Target, the transcriptional repressor NrdR from the Patescibacteria group (possibly a single domain): MNCPKCHYNNTKVYDTRTTQSGKVTRRRRQCLECKHRFTTVEEVKIFDLMVKKRNGQEVIFSEKKLEQGIRKAFNKRPVDNAKIAKLVQDVIEDVLQASKNPISSVKVGKLVLKNLEKVDKVAFICYSAMFSNFDSVDDFINLVRPKS

Starting nanobody (VHH), numbered sequentially rather than by an antibody scheme: QVQLQESGGGLVQAGGSLRLSCAASGRIEDFFYIGWFRKAPGKEREFVAAINDLGGTTYYADSVKGRFAFSRDNAKNTVYLQMNSLKPEDTAVYYCVASLDLIIRLSRPSSWDYWGQGTQVTVSS

In silico complex, binder last:
Amino acid sequence: MNCPKCHYNNTKVYDTRTTQSGKVTRRRRQCLECKHRFTTVEEVKIFDLMVKKRNGQEVIFSEKKLEQGIRKAFNKRPVDNAKIAKLVQDVIEDVLQASKNPISSVKVGKLVLKNLEKVDKVAFICYSAMFSNFDSVDDFINLVRPKS
Amino acid sequence: QVQLQESGGGLVQAGGSLRLSCAASGRIEDFFYIGWFRKAPGKEREFVAAINDLGGTTYYADSVKGRFAFSRDNAKNTVYLQMNSLKPEDTAVYYCVASLDLIIRLSRPSSWDYWGQGTQVTVSS
Repeated sequence: MNCPKCHYNNTKVYDTRTTQSGKVTRRRRQCLECKHRFTTVEEVKIFDLMVKKRNGQEVIFSEKKLEQGIRKAFNKRPVDNAKIAKLVQDVIEDVLQASKNPISSVKVGKLVLKNLEKVDKVAFICYSAMFSNFDSVDDFINLVRPKS
Repeated sequence: QVQLQESGGGLVQAGGSLRLSCAASGRIEDFFYIGWFRKAPGKEREFVAAINDLGGTTYYADSVKGRFAFSRDNAKNTVYLQMNSLKPEDTAVYYCVASLDLIIRLSRPSSWDYWGQGTQVTVSS
């Protein structure tokens, strides 16, 4: 790791802290030449993740699009923004742990559904409609009230 | 495109066992369900068993509960139907089936987007 002040190519780590369930590592470093102290942050980037849609098209994974889709499942219902933000982060963690590139859009949707079911049944049902081709009203009723 | 290939059918004595396999190829991550139907001569196609890919829940027709067991090998993209305590009434062509929809009526053939060619199971008395 090069020093940002003098560009010397050797620095030492004197403190390491891990935050956000192990996703972000903060390291305090000191240059061995000029003694300058600085902090570096290590985190997994997701900007090079591709999503493969059912039609075969590949698009770049977008955290913003994921959040927009999740928020639509709560449309017009009062819901805590902190709850939605945590839900979005939990889904992103699951997407990263799947370790697939490209990841299927259906797989992303399944991860969203698993997290929604734990949080809000109505949102789960609303989001589920994206993965269903309803043939009749009875199919929709079975989602809301499963038959024995 | 998805393809389903069944194997493992054959002739077996009543009370015996048989294991069917279904190898899936193509975009198999897009399935919400994979399962089995059967068609006996003179009868309508009948739901046998399925697994929900979202939560891993298995479903069985009442006529086969306790005798048939569904399992899956994700590494081989293959599902299995272990058929125990077979009866002459189990004689049918067995089809591997898959659905792209999360919300379906399992017992309706029209709920299933993909069908294999079928494998014959014959149970002699």

The site combined a lysine-rich stretch of the target (Lys100, Lys107, Lys110, Lys114), hydrophobic residues (Val106, Leu113, Phe124, Phe131), and a loop running through Ser132 to the acidic Asp135, with Asp139 beyond. The binder's CDR1 and CDR2 met the lysines and hydrophobic residues, while CDR3 lay along the loop. All structures and effects on binding were computed rather than measured, with each outcome reflecting a structure prediction model's assessment of the interface.

## Variant 1: D30A

D30A shortened CDR1 Asp30, which had hydrogen-bonded to target Ser104 and rested against Val106. Predicted binding was reduced, and the starting design was kept. The model could not place the variant reliably, possibly because alanine offered neither the hydrogen bond nor a negative charge for this basic surface.

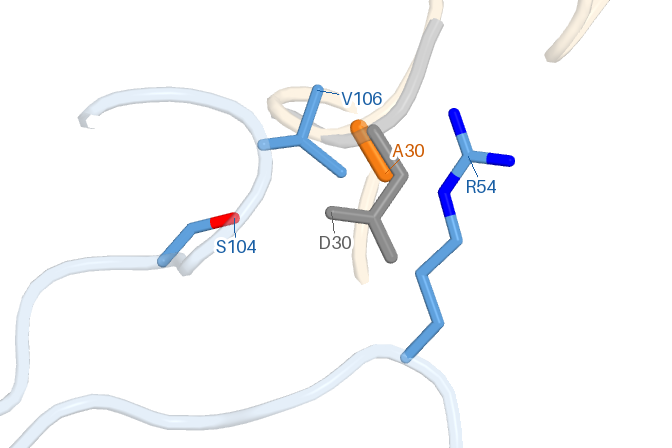
D30A laid onto the earlier pose beside target Arg54, Ser104 and Val106, with the old side chain gray, the new one orange and target residues blue. These views use one predicted model apiece and draw its polar contacts as dashes; a bond that most other predictions lack is treated as absent in the text.

## Variant 2: D53Y, R105Y, R108K

D53Y replaced CDR2 Asp53, a salt-bridge partner of target Lys110. In CDR3, R105Y removed a positive charge near target Lys147, and R108K altered the residue paired with target Asp139. The set was computed to be unfavorable and was dropped. No dependable pose emerged. Losing the Lys110 bridge was a plausible cause, but no substitution was tested alone.

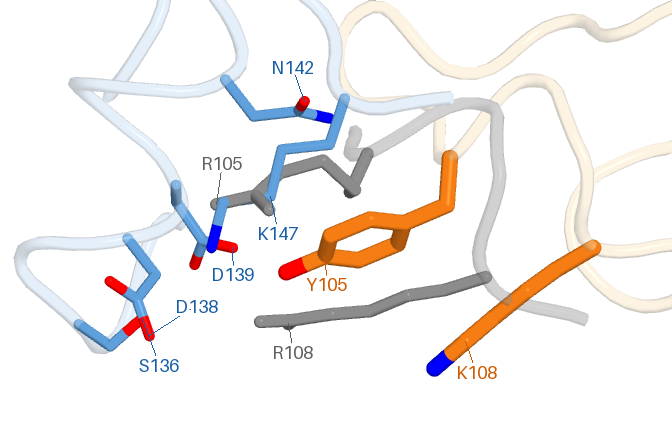
R105Y and R108K with target Ser136, Asp138, Asp139, Asn142 and Lys147.

## Variant 3: D30Y, L54Q, I103N

D30Y changed the partner of target Ser104. L54Q replaced a CDR2 leucine lying against target Lys110, Leu113, Lys114 and Phe124, and I103N a CDR3 isoleucine touching target Ser132, Phe134, Asp139 and Leu143. By the model, this variant was less likely to bind than the starting design, which stayed. Its placement was uncertain, and either the lost aspartate or the two newly polar side chains could have been responsible.

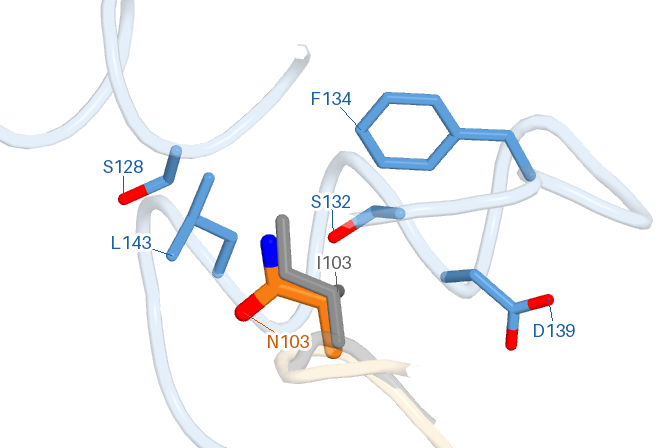
I103N laid onto the earlier pose, with target Ser128, Ser132, Phe134, Asp139 and Leu143.

## Variant 4: I103H

I103H changed only binder Ile103, which had added a backbone hydrogen bond with target Ser132 to its packing. The substitution was predicted to be helpful and gave the best design so far. His103 hydrogen-bonded to target Ser128 and sat against Ser128, Ser132 and Leu143, while binder Leu102 gained packing with target Phe131. The imidazole ring probably suited this mixed surface by supplying both a flat face and a polar nitrogen.

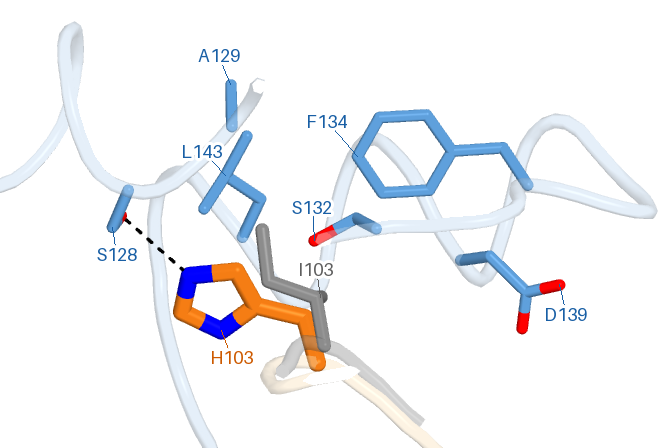
I103H among target Ser128, Ser132, Phe134 and Leu143.

## Variant 5: F32Y

F32Y added a hydroxyl to CDR1 Phe32, whose ring had nestled against target Val106, Lys110 and Phe131. The result was a large predicted loss, so phenylalanine stayed. The model found no convincing arrangement of the complex. The hydroxyl may have crowded this largely nonpolar patch or been buried without a partner.

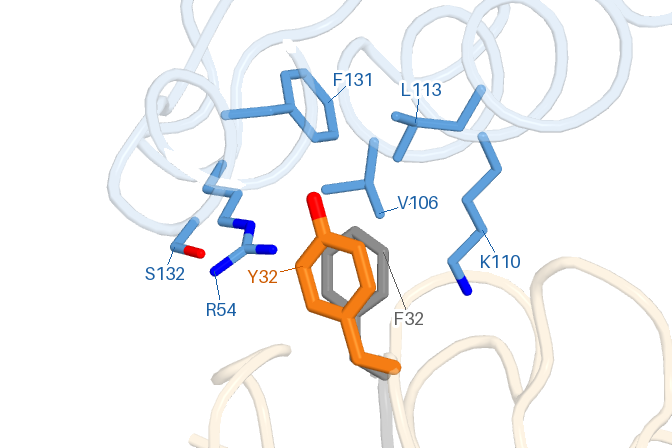
F32Y with target Val106, Lys110, Leu113 and Phe131.

## Variant 6: D101N

D101N neutralized CDR3 Asp101, then in contact with target Ser132 and Asn133. Predicted binding was improved, and the substitution was carried forward with I103H. Asn101 held no consistent contact, but the pose moved. Binder Tyr59 reached target Pro146, and binder Tyr60 and Asp62 engaged target Lys147. Binder Arg27 left the like-charged target Lys52, and hydrogen bonds to target Lys53 and Arg54 were lost. Local contacts did not explain the gain, which may have come from this rearrangement.

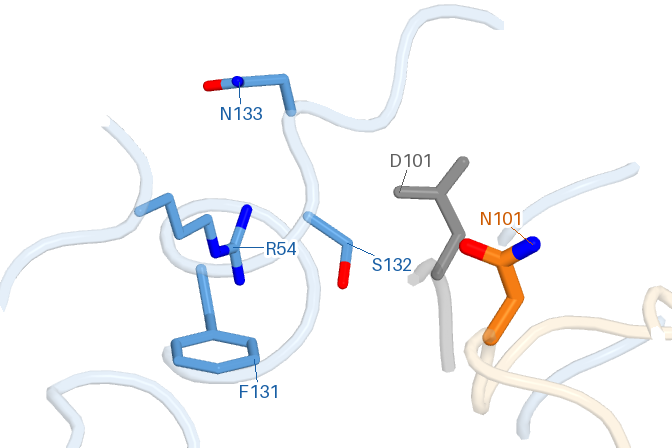
D101N beside target Arg54, Phe131, Ser132 and Asn133.

## Variant 7: L106D

L106D put a charge in place of CDR3 Leu106, which had lain against target Pro146 and Lys147 and shared a backbone hydrogen bond with Pro146. It was computed to be strongly unfavorable and was discarded. No reliable pose remained. Despite the nearby lysine, a short carboxylate apparently could not replace leucine's nonpolar packing.

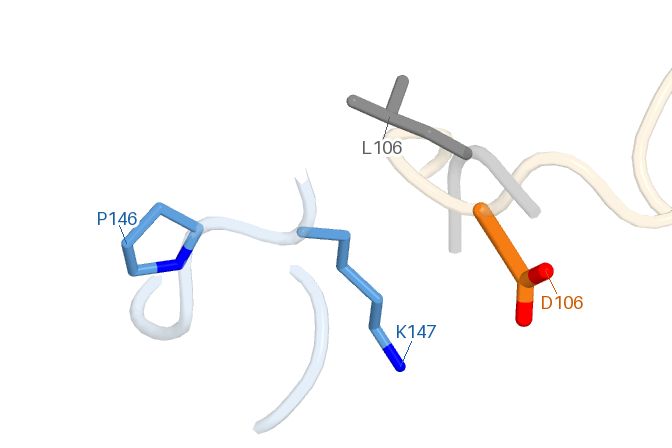
L106D next to target Pro146 and Lys147.

## Variant 8: L54M, G55W, L100I

In CDR2, L54M replaced the leucine touching target Lys110, Leu113 and Phe124, and G55W enlarged a glycine that only grazed target Glu117. In CDR3, L100I changed a residue with no lasting contact. Together they gave a predicted gain, and all three were kept.

The pose shifted again. Met54 met target Lys110, Leu113 and Lys114, Trp55 covered target Phe124, and Ile100 reached target Arg54 and Val106. CDR1 gained packing on target Lys100 and Lys107, while binder Asp30 left target Val106 and binder Tyr59 and Tyr60 lost their recent contacts. Broader hydrophobic coverage was a likely reason, though no single substitution could be credited.

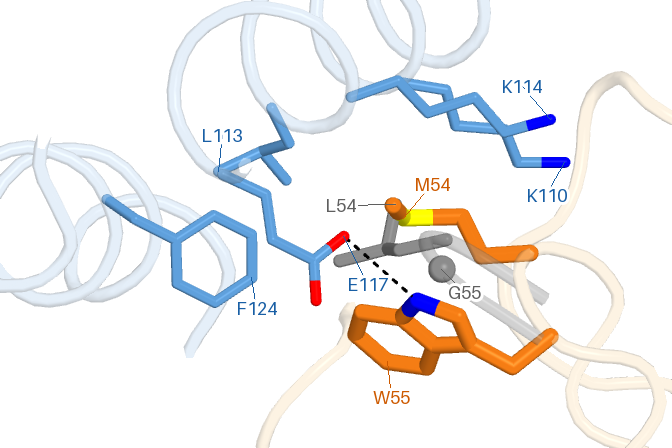
L54M and G55W with target Lys110, Leu113, Lys114, Glu117 and Phe124.

## Variant 9: F32T

F32T removed the ring of binder Phe32, by then surrounded by target Val106, Lys110, Leu113 and Phe131. The variant was much less likely to bind, by the model, and was set aside. Its position on the target was unresolved. Threonine was probably too small to fill the space, and together with F32Y this suggested a need for a large, fully nonpolar side chain.

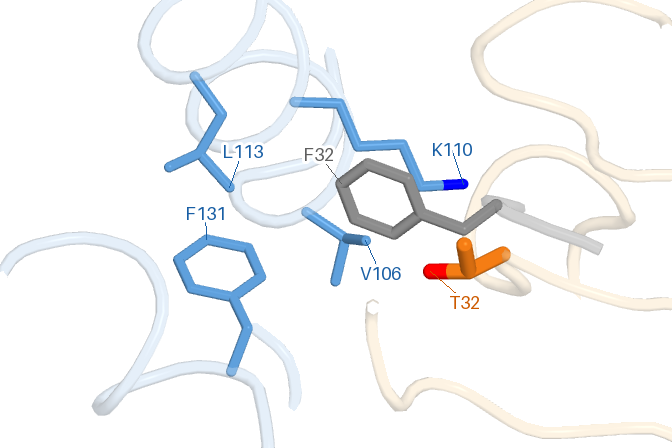
F32T among target Val106, Lys110, Leu113 and Phe131.

## Variant 10: F31Y

F31Y added a hydroxyl to CDR1 Phe31, which had made a backbone hydrogen bond to target Lys110. Predicted binding was essentially unchanged, and the best design so far stood. Tyr31 made the same bond, presumably because a main-chain contact depends little on the side chain.

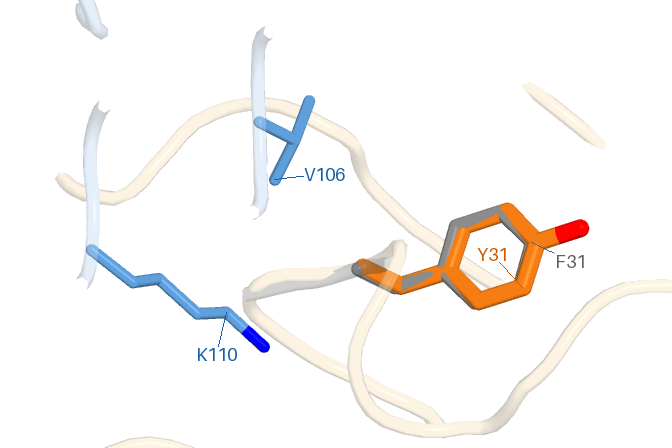
F31Y near target Val106 and Lys110.

## Variant 11: F31W

F31W put a larger ring on the same backbone partner of target Lys110. It was predicted to be harmless, but offered no advantage and was not adopted. Trp31 preserved the hydrogen bond and added nothing. The three aromatics seemed interchangeable here, probably because none packed against the target.

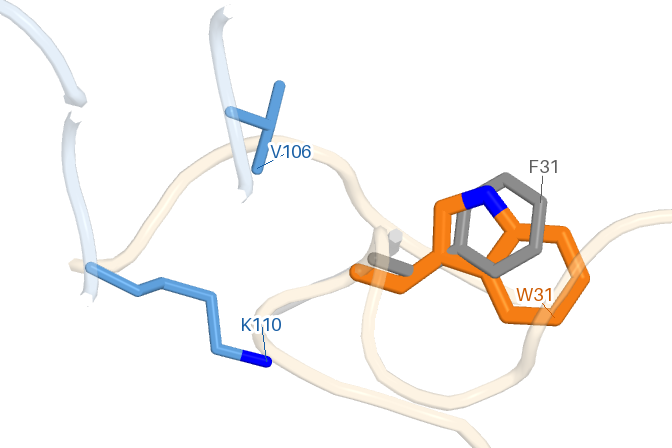
F31W near target Val106 and Lys110.

## Variant 12: D30Y

D30Y, this time alone, replaced the binder aspartate that touched and hydrogen-bonded to target Ser104. Predicted binding was sharply reduced, and Asp30 was retained. The model settled on no trustworthy pose. Since both alanine and tyrosine fared poorly, the position likely depended on a compact, negatively charged hydrogen-bond acceptor.

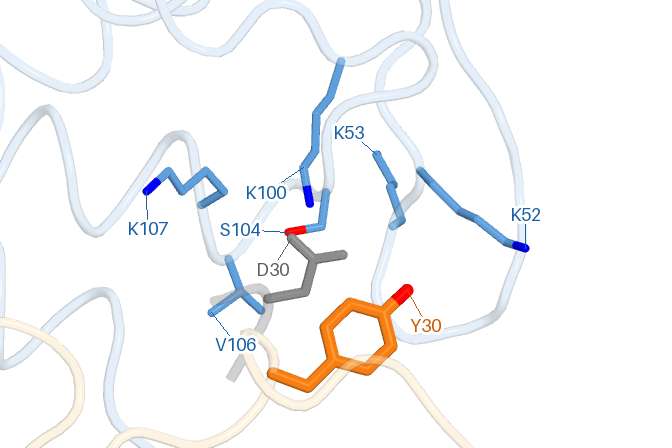
D30Y with target Lys100, Ser104, Val106 and Lys107.

## Variant 13: E29D

E29D shortened CDR1 Glu29, which had packed against and formed a salt bridge with target Lys107 while its backbone bonded to Lys110. The substitution was computed to be favorable and joined the best design so far. Asp29 kept those contacts and added a salt bridge to target Lys100. The shorter side chain seemed to hold the same charge where two lysines could share it.

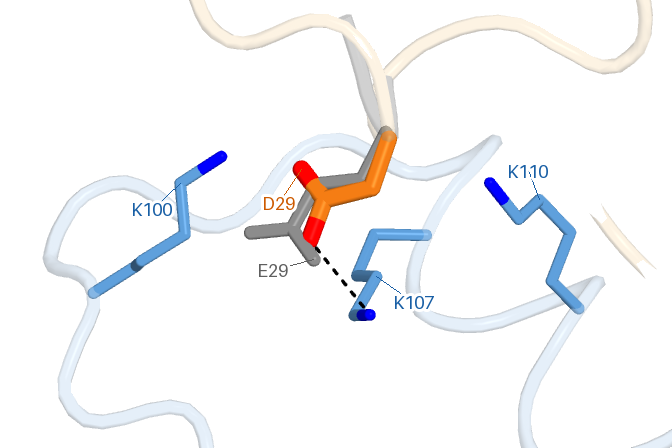
E29D with target Lys100, Lys107 and Lys110.

## Variant 14: I100W

I100W enlarged CDR3 Ile100, which had rested on target Arg54 and Val106. It was predicted to be harmful, so isoleucine remained. Trp100 touched the same two residues, but packing was lost between binder Asp29 and target Lys107, and between binder Met54 and target Lys110. The extra bulk may have nudged the other loops out of place.

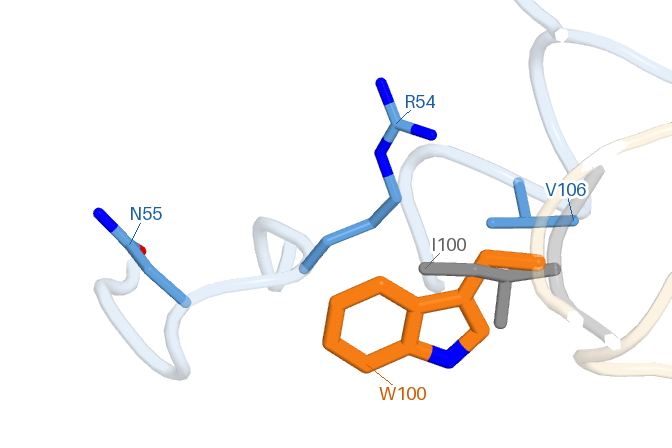
I100W beside target Arg54, Asn55 and Val106.

## Variant 15: R27H

R27H replaced CDR1 Arg27, which had leaned on target Lys100 despite their like charges. By the model, the variant was about as likely to bind as before, and arginine stayed. His27 kept the contact without the charge conflict, suggesting that the repulsion had cost little.

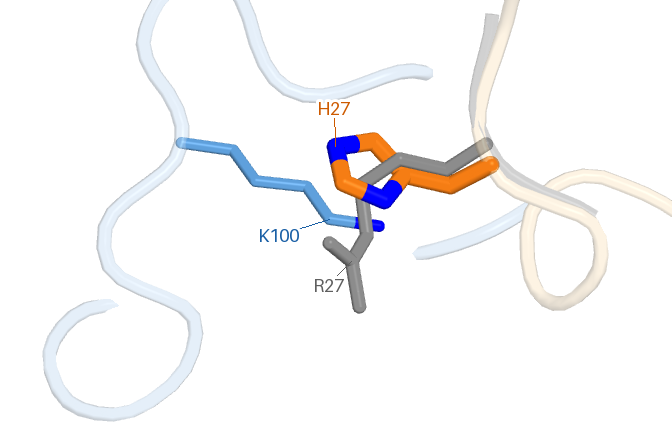
R27H next to target Lys100.

## Variant 16: S111Y

S111Y enlarged CDR3 Ser111, which had only brushed target Asn133. A large predicted loss followed, and the substitution was rejected. Tyr111 gained a hydrogen bond to target Asp135. However, binder Asn101 lost contacts it had acquired by this stage: packing on target Phe131 and Ser132, and a hydrogen bond to the Ser132 backbone. Accommodating the ring probably disturbed CDR3 more than one new bond could repay.

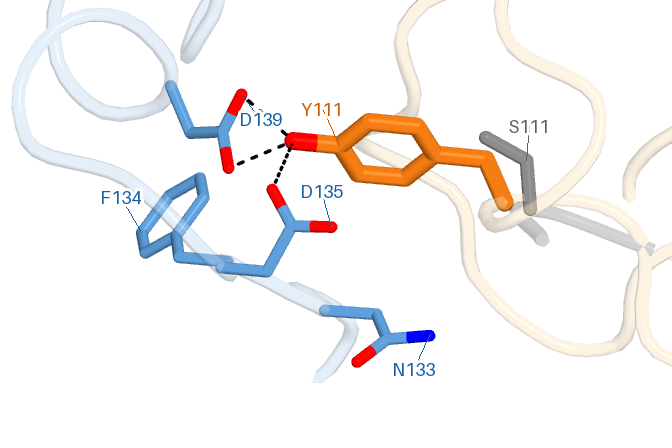
S111Y with target Asn133, Phe134, Asp135 and Asp139.

## The resulting design

Best design overall: QVQLQESGGGLVQAGGSLRLSCAASGRIDDFFYIGWFRKAPGKEREFVAAINDMWGTTYYADSVKGRFAFSRDNAKNTVYLQMNSLKPEDTAVYYCVASINLHIRLSRPSSWDYWGQGTQVTVSS

It carried E29D, L54M, G55W, L100I, D101N and I103H. Predicted binding was greatly improved over the start, and the interface was modelled with confidence.

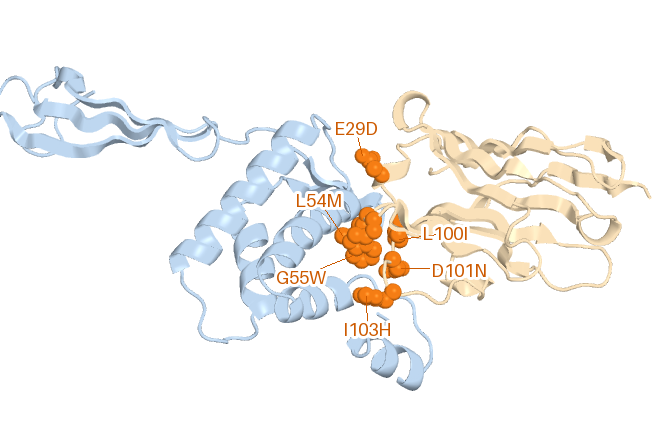
The final complex, with the target pale blue, the binder pale orange and side chains that differ from the start as orange spheres.

## What the predictions favored

Against the target's lysines, the predictions favored short acidic side chains. In the final model, binder Asp29 bridged target Lys100 and Lys107, binder Asp30 engaged target Lys100 and Ser104, and binder Asp53, never changed alone, paired with target Lys110.

On the hydrophobic surface, they favored phenylalanine at binder position 32, supported by Met54, Trp55 and Ile100 as a group. Along target Ser128 to Phe134, they preferred binder residues able to both pack and hydrogen-bond, His103 and the neutral Asn101. Binder Leu102 and His103 paired with the target backbone there, while binder Arg105 and Arg108 met target Asp139 and Asp135, respectively.

Binder position 31 tolerated other aromatics, and position 27 tolerated histidine. The predictions argued against replacing the binder's Asp30, putting hydroxyl-bearing side chains at 32 or an acid at 106, and adding bulky rings at 100 or 111, where extra size came with lost contacts elsewhere.